User: The target is the HTH-type transcriptional regulator immR from Bacillota.

Target sequence: MYRRIRDLREDKDLTQREMGKILNCSQRVYSNYERGDLDIPTDILIKLARFYNTTTDYILGLTDKKERQ

Starting antibody Fv, numbered sequentially along each chain: VH: EVQLVQSGAEVKKPGASVKVSCKASGYTFTKFDIHWVRQAPGQGLEWIGGIIILIDLPYYRRKFQGRVTMTADTSTSTVYMELSSLRSEDTAVYYCARTGEGGSGSANVGAYWGQGTLVTVSS VL: DVQVTQSPSSLSASVGDRVTITCRSSQSLLRRSGFQALSWYLHKPGKAPQLLIYDASNRASGVPDRFSGSGSGTDFTLTISSLQPEDFATYYCLQYYRRPWTFGQGTKVEIK

Expert: Every effect on binding described here is a computational judgement of a modelled interface, so neither structures nor outcomes are measured.

User: What does VL Trp101Tyr do?

Expert: It gives a better predicted binder and is carried forward. In CDR-L3, the tryptophan hydrogen bonds to Asp13, in a loop of the target. Tyrosine also makes a hydrogen bond and rests against that aspartate as well. Its smaller ring, tipped with a hydroxyl, probably fits more closely beside the carboxylate.

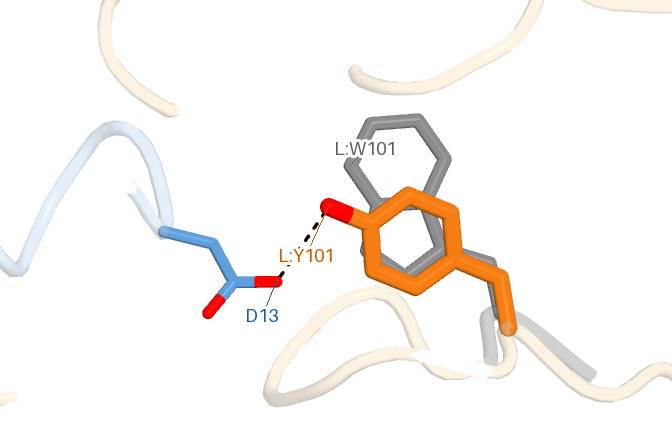
VL Trp101Tyr beside target Asp13, with the old side chain in gray, the new one in orange and the target in blue. The close-ups each come from a single predicted structure, whose polar contacts are dashed; a bond that most other predictions lack is treated as absent in the text.

User: What about adding VH Leu57Thr and VL Arg31Lys together?

Expert: This variant is a better predicted binder and becomes the best design so far. In CDR-H2, VH Leu57 lies against target Glu18, whereas threonine hydrogen bonds to target Lys21, and nearby VH Ile55 picks up contact with the glutamate. In CDR-L1, VL Lys31 keeps the arginine's hydrogen bond to the backbone of target Glu10, while its packing moves from that residue to target Asp11. A small polar side chain plausibly suits the charged helix surface facing VH position 57, but neither change is tested alone, so neither can take the credit.

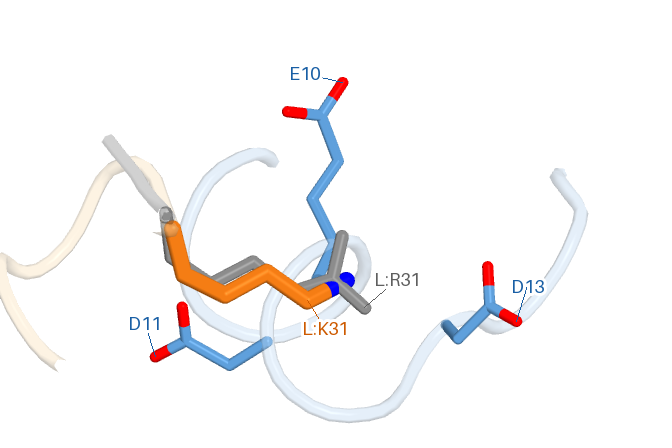
VL Arg31Lys with target Glu10, Asp11 and Asp13.

User: How does VL Ser33Lys fare?

Expert: It is a much poorer predicted binder than the best design so far, so serine stays. The serine hydrogen bonds to target Asp11. Lysine gives up that bond, lying along target Asp7 and Asp11 and hydrogen bonding to target Tyr58 instead. Although a positive charge looks attractive beside two aspartates, no salt bridge appears. A short, well-placed hydroxyl seems to matter more here.

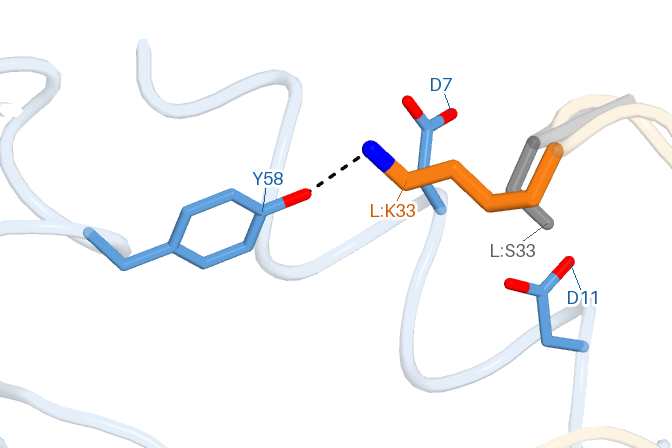
VL Ser33Lys with target Asp7, Asp11 and Tyr58.

User: And VH Ser104Tyr, in CDR-H3?

Expert: Predicted binding is about the same, and the change is not kept. Serine only grazes target Asp11 and Lys66. Tyrosine reaches target Phe51, and the backbone of VL Arg32 gains a hydrogen bond to target Asp11. The contacts do not explain why these additions bring no benefit.

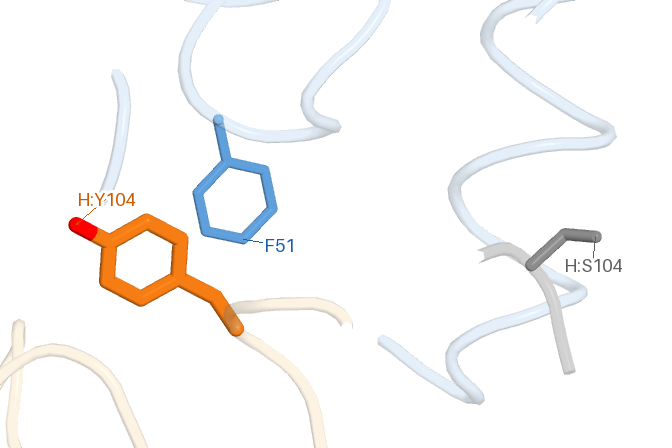
VH Ser104Tyr near target Phe51, with the old binder laid onto the new pose.

User: What happens with VL Phe35Lys?

Expert: The variant is a comparable predicted binder, so phenylalanine remains. Its ring in CDR-L1 sits against target Asp11, and lysine replaces that contact with a salt bridge to the same residue. The two may be worth roughly the same, since charged groups must shed some water to pair.

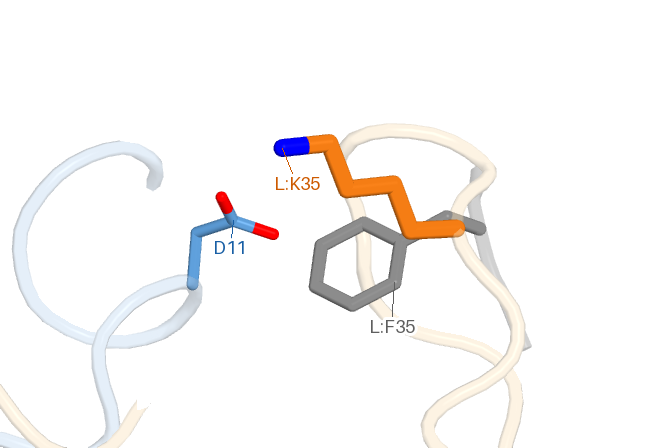
VL Phe35Lys beside target Asp11.

User: What is the effect of VH Ile55Tyr?

Expert: The result is a far poorer predicted binder, and it is set aside. Isoleucine nestles against Glu18, Lys21 and Ile22 on a target helix. Tyrosine keeps only Ile22 of these and reaches target Phe51, and the pose shifts. Its CDR-H2 neighbours suffer too: VH Ile52 leaves target Glu18, VH Leu54 leaves target Ile22, and VH Thr57 loses its hydrogen bond to target Lys21. The ring is probably too bulky to let the loop settle.

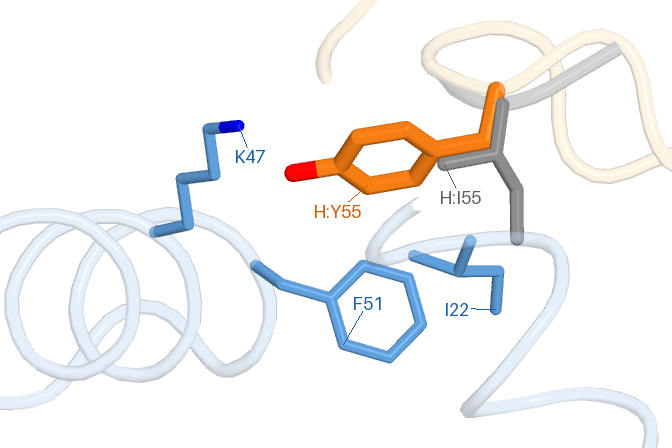
VH Ile55Tyr with target Ile22, Lys47 and Phe51, the old binder superimposed on the new pose.

User: And VH Ile55Arg at the same position?

Expert: This is also a much poorer predicted binder, and isoleucine stays. The variant cannot be placed reliably on the target, so there are no new contacts to interpret. A long, charged side chain may be a poor substitute for compact hydrophobic contact with target Ile22 and the carbon stems of target Glu18 and Lys21.

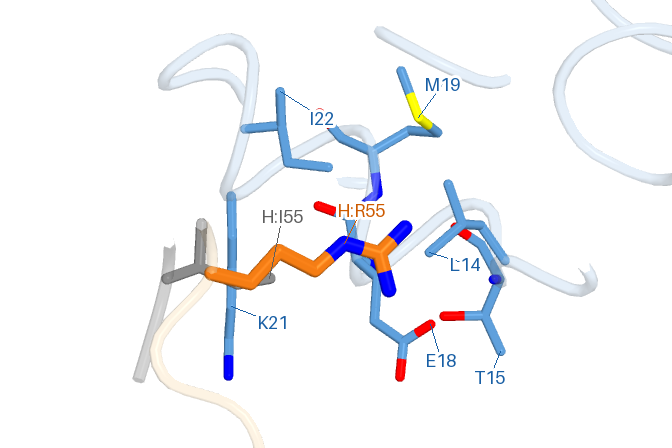
VH Ile55Arg laid onto the earlier design's pose, with target Leu14, Thr15, Glu18, Met19, Lys21 and Ile22.

User: How about VH Ile55Phe?

Expert: Phenylalanine makes a far poorer predicted binder and is not kept. Like tyrosine, it touches target Ile22 and Phe51 while leaving target Glu18 and Lys21. The pose shifts, and VH Ile52, Leu54 and Thr57 lose the same contacts as before. Since phenylalanine has no hydroxyl, the likely problem in both variants is the size and shape of the ring.

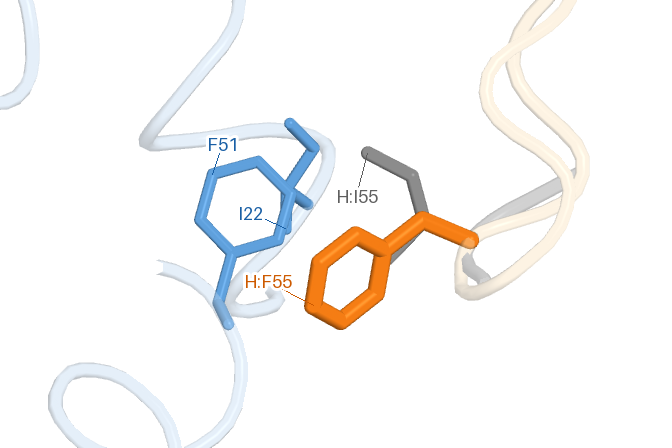
VH Ile55Phe with target Ile22 and Phe51, the old binder laid onto the new pose.

User: What does VL Arg99Tyr do?

Expert: It yields a much poorer predicted binder, so arginine is retained. This CDR-L3 arginine forms salt bridges with target Asp13 and Glu18, plus hydrogen bonds with that aspartate involving the backbone of each partner. The tyrosine variant has no trustworthy modelled pose. A neutral ring cannot form salt bridges, which suggests that the change removes a charged anchor.

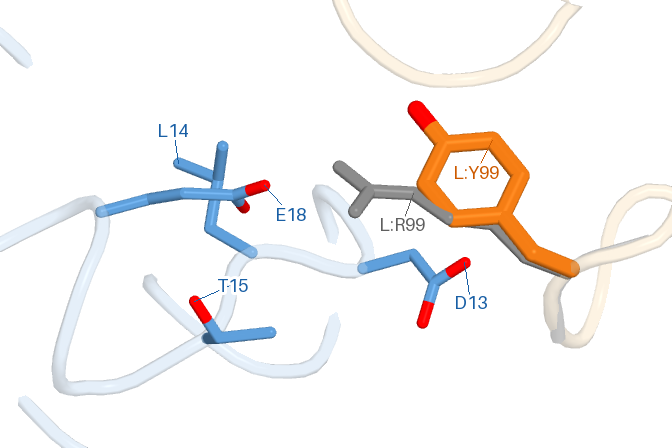
VL Arg99Tyr placed on the earlier design's pose, with target Asp13, Leu14, Thr15 and Glu18.

User: What about VL Arg32Pro?

Expert: It is a better predicted binder and becomes the best design so far. The CDR-L1 arginine touches target Asp7 and forms a salt bridge with target Glu10, but it also sits near the positive charge of target Arg6. Proline gives up the salt bridge and rests against both acidic residues. Relief of charge repulsion may explain the gain, and proline may also steady the loop by restricting its backbone.

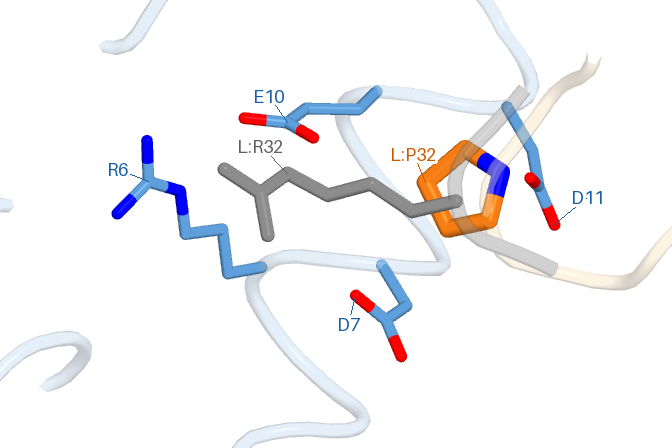
VL Arg32Pro with target Arg6, Asp7, Glu10 and Asp11.

User: On that design, how do VH Ile55Arg and VL Tyr97Gln fare together?

Expert: They make a far poorer predicted binder, and neither is kept. VH Arg55 lies against target Lys21 and Ile22 and hydrogen bonds to their backbone, but lacks isoleucine's contact with target Glu18. VH Ile52 gains contact with target Leu14 and Ile22, while VH Thr57 touches target Lys21 without its hydrogen bond. VL position 97 only brushes target Asp13 with either side chain. The earlier result for VH Ile55Arg alone makes it the likelier cause, though the glutamine may contribute.

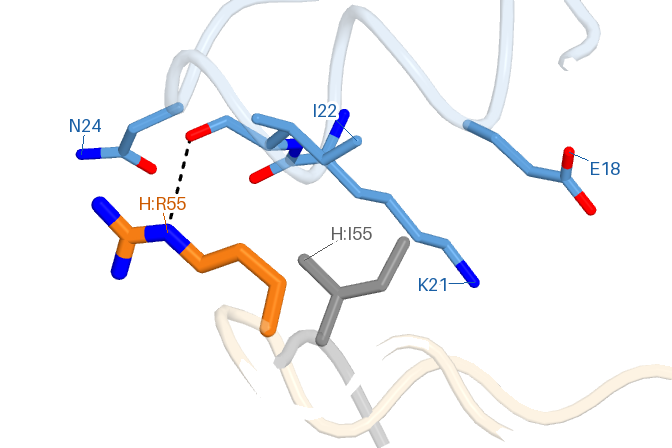
VH Ile55Arg with target Glu18, Lys21, Ile22 and Asn24.

User: What comes of VL Arg98His?

Expert: Predicted binding is essentially unchanged, and arginine stays. That CDR-L3 arginine hardly meets target Asp13, whereas histidine hydrogen bonds to it. VH Ser106 also gains a hydrogen bond to target Lys12. The aspartate is already engaged by VL Arg99 and Tyr101, so another partner may add little.

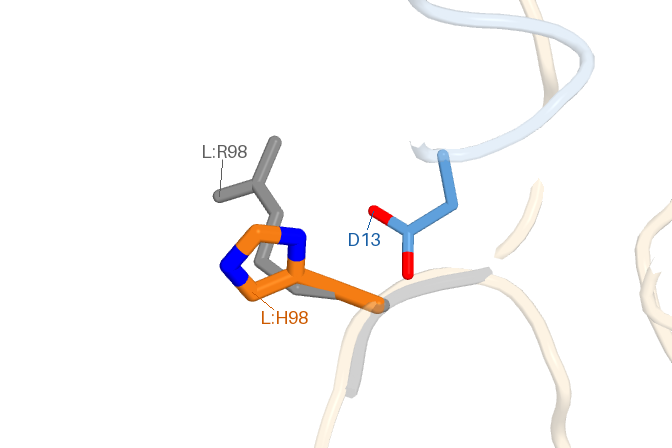
VL Arg98His beside target Asp13.

User: And VH Thr57Lys with VH Ser104Gly?

Expert: This pair gives a much poorer predicted binder and is dropped. VH Lys57 loses threonine's hydrogen bond to target Lys21 and only skims target Glu18. VH Gly104, like the serine, stays at the fringe of the interface. Elsewhere, target Glu18 loses its contact with VH Ile52 and its salt bridge with VL Arg99, and VL Lys31 no longer rests against target Glu10. Placing a lysine near target Lys21 could be unfavourable, and glycine could loosen CDR-H3, but the effects cannot be separated.

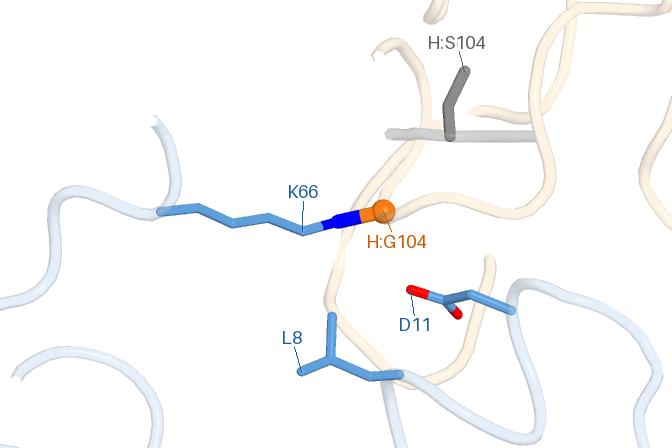
VH Ser104Gly with target Leu8, Asp11 and Lys66.

User: How about VL Phe35Asn with VL Arg98Lys?

Expert: As a predicted binder it is about level with the best design so far, which stays as it is. VL Asn35 has no stable target contact to replace the ring's contact with target Asp11, and VL Lys98 is as marginal to target Asp13 as the arginine. VL Lys31 also loses its packing against target Glu10. Together with VL Phe35Lys, this suggests that the ring is dispensable.

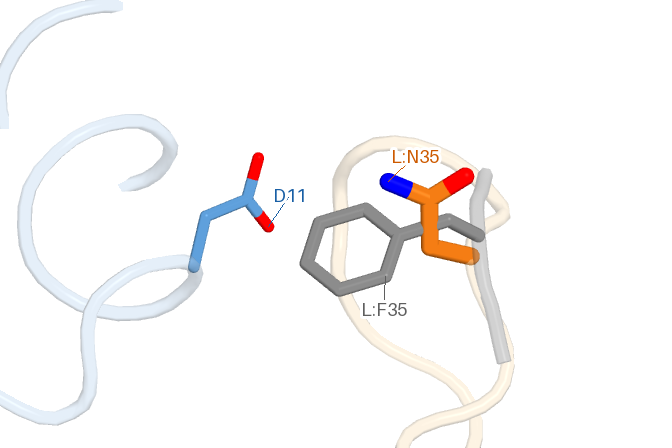
VL Phe35Asn near target Asp11.

User: What do VL Lys31Asn and VL Tyr97Asn do?

Expert: A far poorer predicted binder results, so both are left out. VL Lys31 hydrogen bonds to the backbone of target Glu10 and lies along target Glu10 and Asp11, while asparagine scarcely reaches the latter. VL position 97 remains on the edge of target Asp13. VL Arg98 picks up a hydrogen bond to the backbone of target Glu10, evidently without making up the loss. Asparagine may be too short at VL position 31, although losing the tyrosine could matter too.

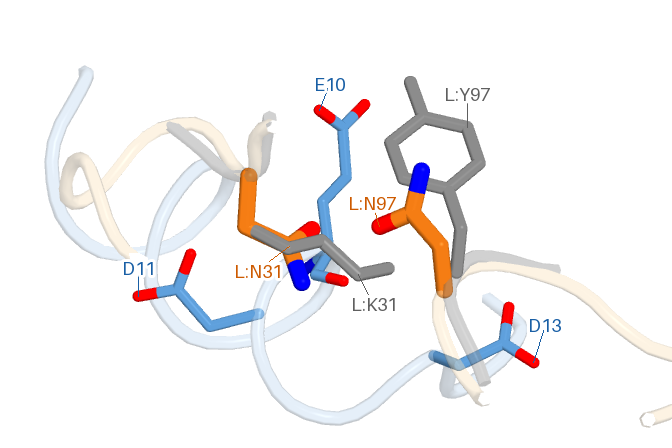
VL Lys31Asn and VL Tyr97Asn with target Glu10, Asp11 and Asp13.

User: And VL Lys31Leu with VL Tyr101Arg?

Expert: That variant is a much poorer predicted binder and is not carried forward. Leucine's side chain cannot hydrogen bond to the backbone of target Glu10, and it makes only glancing contact with that residue and target Asp11. VL Phe35 also loses contact with target Asp11. VL Arg101 stays against target Asp13, trading a hydrogen bond for a salt bridge, and VH Ser106 gains a hydrogen bond to target Lys12. Both variants that remove VL Lys31 fare badly, which points to its importance, though neither isolates it.

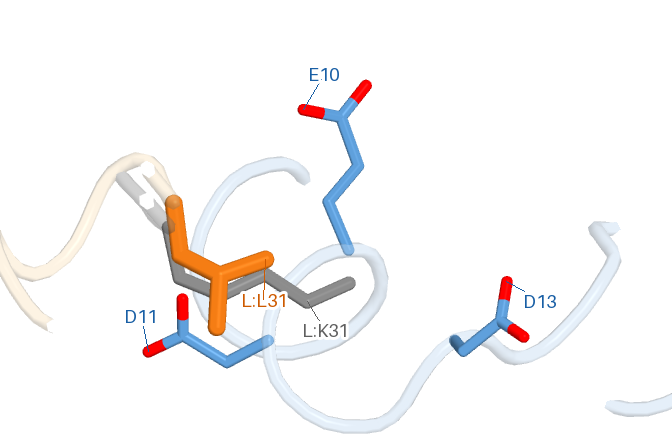
VL Lys31Leu with target Glu10, Asp11 and Asp13.

User: What happens with VH Ile55Trp?

Expert: It is a far poorer predicted binder, so isoleucine remains. Like the other aromatics, tryptophan contacts target Ile22 and Phe51 at the expense of target Glu18 and Lys21. VH Ile52 also parts from that glutamate, and VH Thr57 loses its hydrogen bond to that lysine. Every replacement tried here is larger than isoleucine, consistent with a site that has little room to spare.

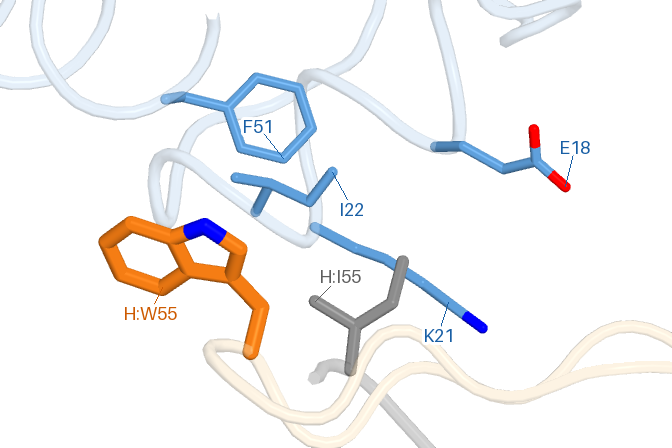
VH Ile55Trp with target Glu18, Lys21, Ile22 and Phe51.

User: What about VL Tyr97Ala with VL Tyr101His?

Expert: The variant is a poorer predicted binder, and neither change is kept. VL His101 lacks tyrosine's hydrogen bond and close contact with target Asp13, perhaps because it is shorter. VL Ala97, like the tyrosine it replaces, has little contact with that aspartate, and VL Lys31 stops resting against target Glu10. Every variant that replaces VL Tyr97 does worse, so it might support the loops, but each also carries another change.

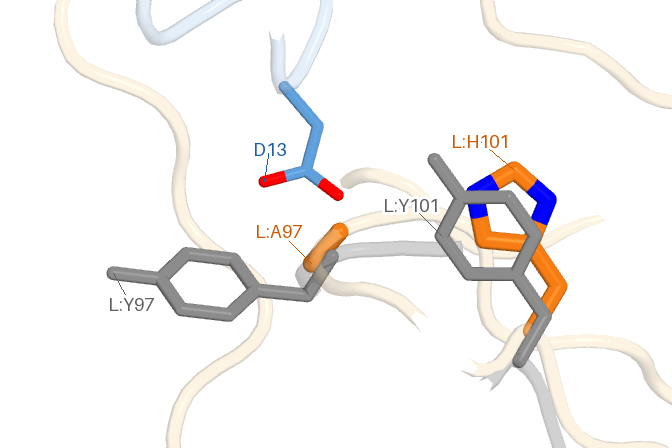
VL Tyr101His and VL Tyr97Ala with target Asp13.

User: Which design is best overall?

Expert: The one combining VH Leu57Thr with VL Arg31Lys, Arg32Pro and Trp101Tyr. It is a far better predicted binder than the start, and its interface is modelled with confidence.

Its sequence: VH: EVQLVQSGAEVKKPGASVKVSCKASGYTFTKFDIHWVRQAPGQGLEWIGGIIILIDTPYYRRKFQGRVTMTADTSTSTVYMELSSLRSEDTAVYYCARTGEGGSGSANVGAYWGQGTLVTVSS VL: DVQVTQSPSSLSASVGDRVTITCRSSQSLLKPSGFQALSWYLHKPGKAPQLLIYDASNRASGVPDRFSGSGSGTDFTLTISSLQPEDFATYYCLQYYRRPYTFGQGTKVEIK

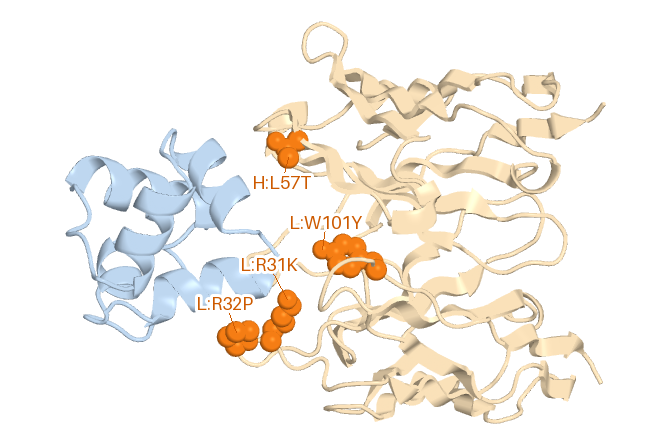
The whole final complex, with the target in pale blue, the binder in pale orange and the side chains that differ from the start as orange spheres.

User: What does this target want from a binder?

Expert: Along the target's acidic stretch, the predictions favor well-placed hydrogen bond donors. VL Arg99 links target Asp13 and Glu18, and VL Tyr101 adds a hydroxyl and a snug ring at the same aspartate. A small VL Ser33 serves target Asp11, while a long VL Lys31 reaches the backbone of target Glu10, although its support comes only from paired changes. Near target Arg6, neutral proline is favored over arginine at VL position 32.

On the helix bearing target Glu18, Lys21 and Ile22, they favor compact, hydrophobic VH Ile55, flanked by VH Ile52 and Leu54, with small, polar VH Thr57 as a likely partner for the lysine.

They argue against aromatics or arginine at VH position 55, lysine at VL position 33 and tyrosine at VL position 99. VH position 104 and VL positions 35 and 98 tolerate some changes, but new contacts there bring no predicted gain.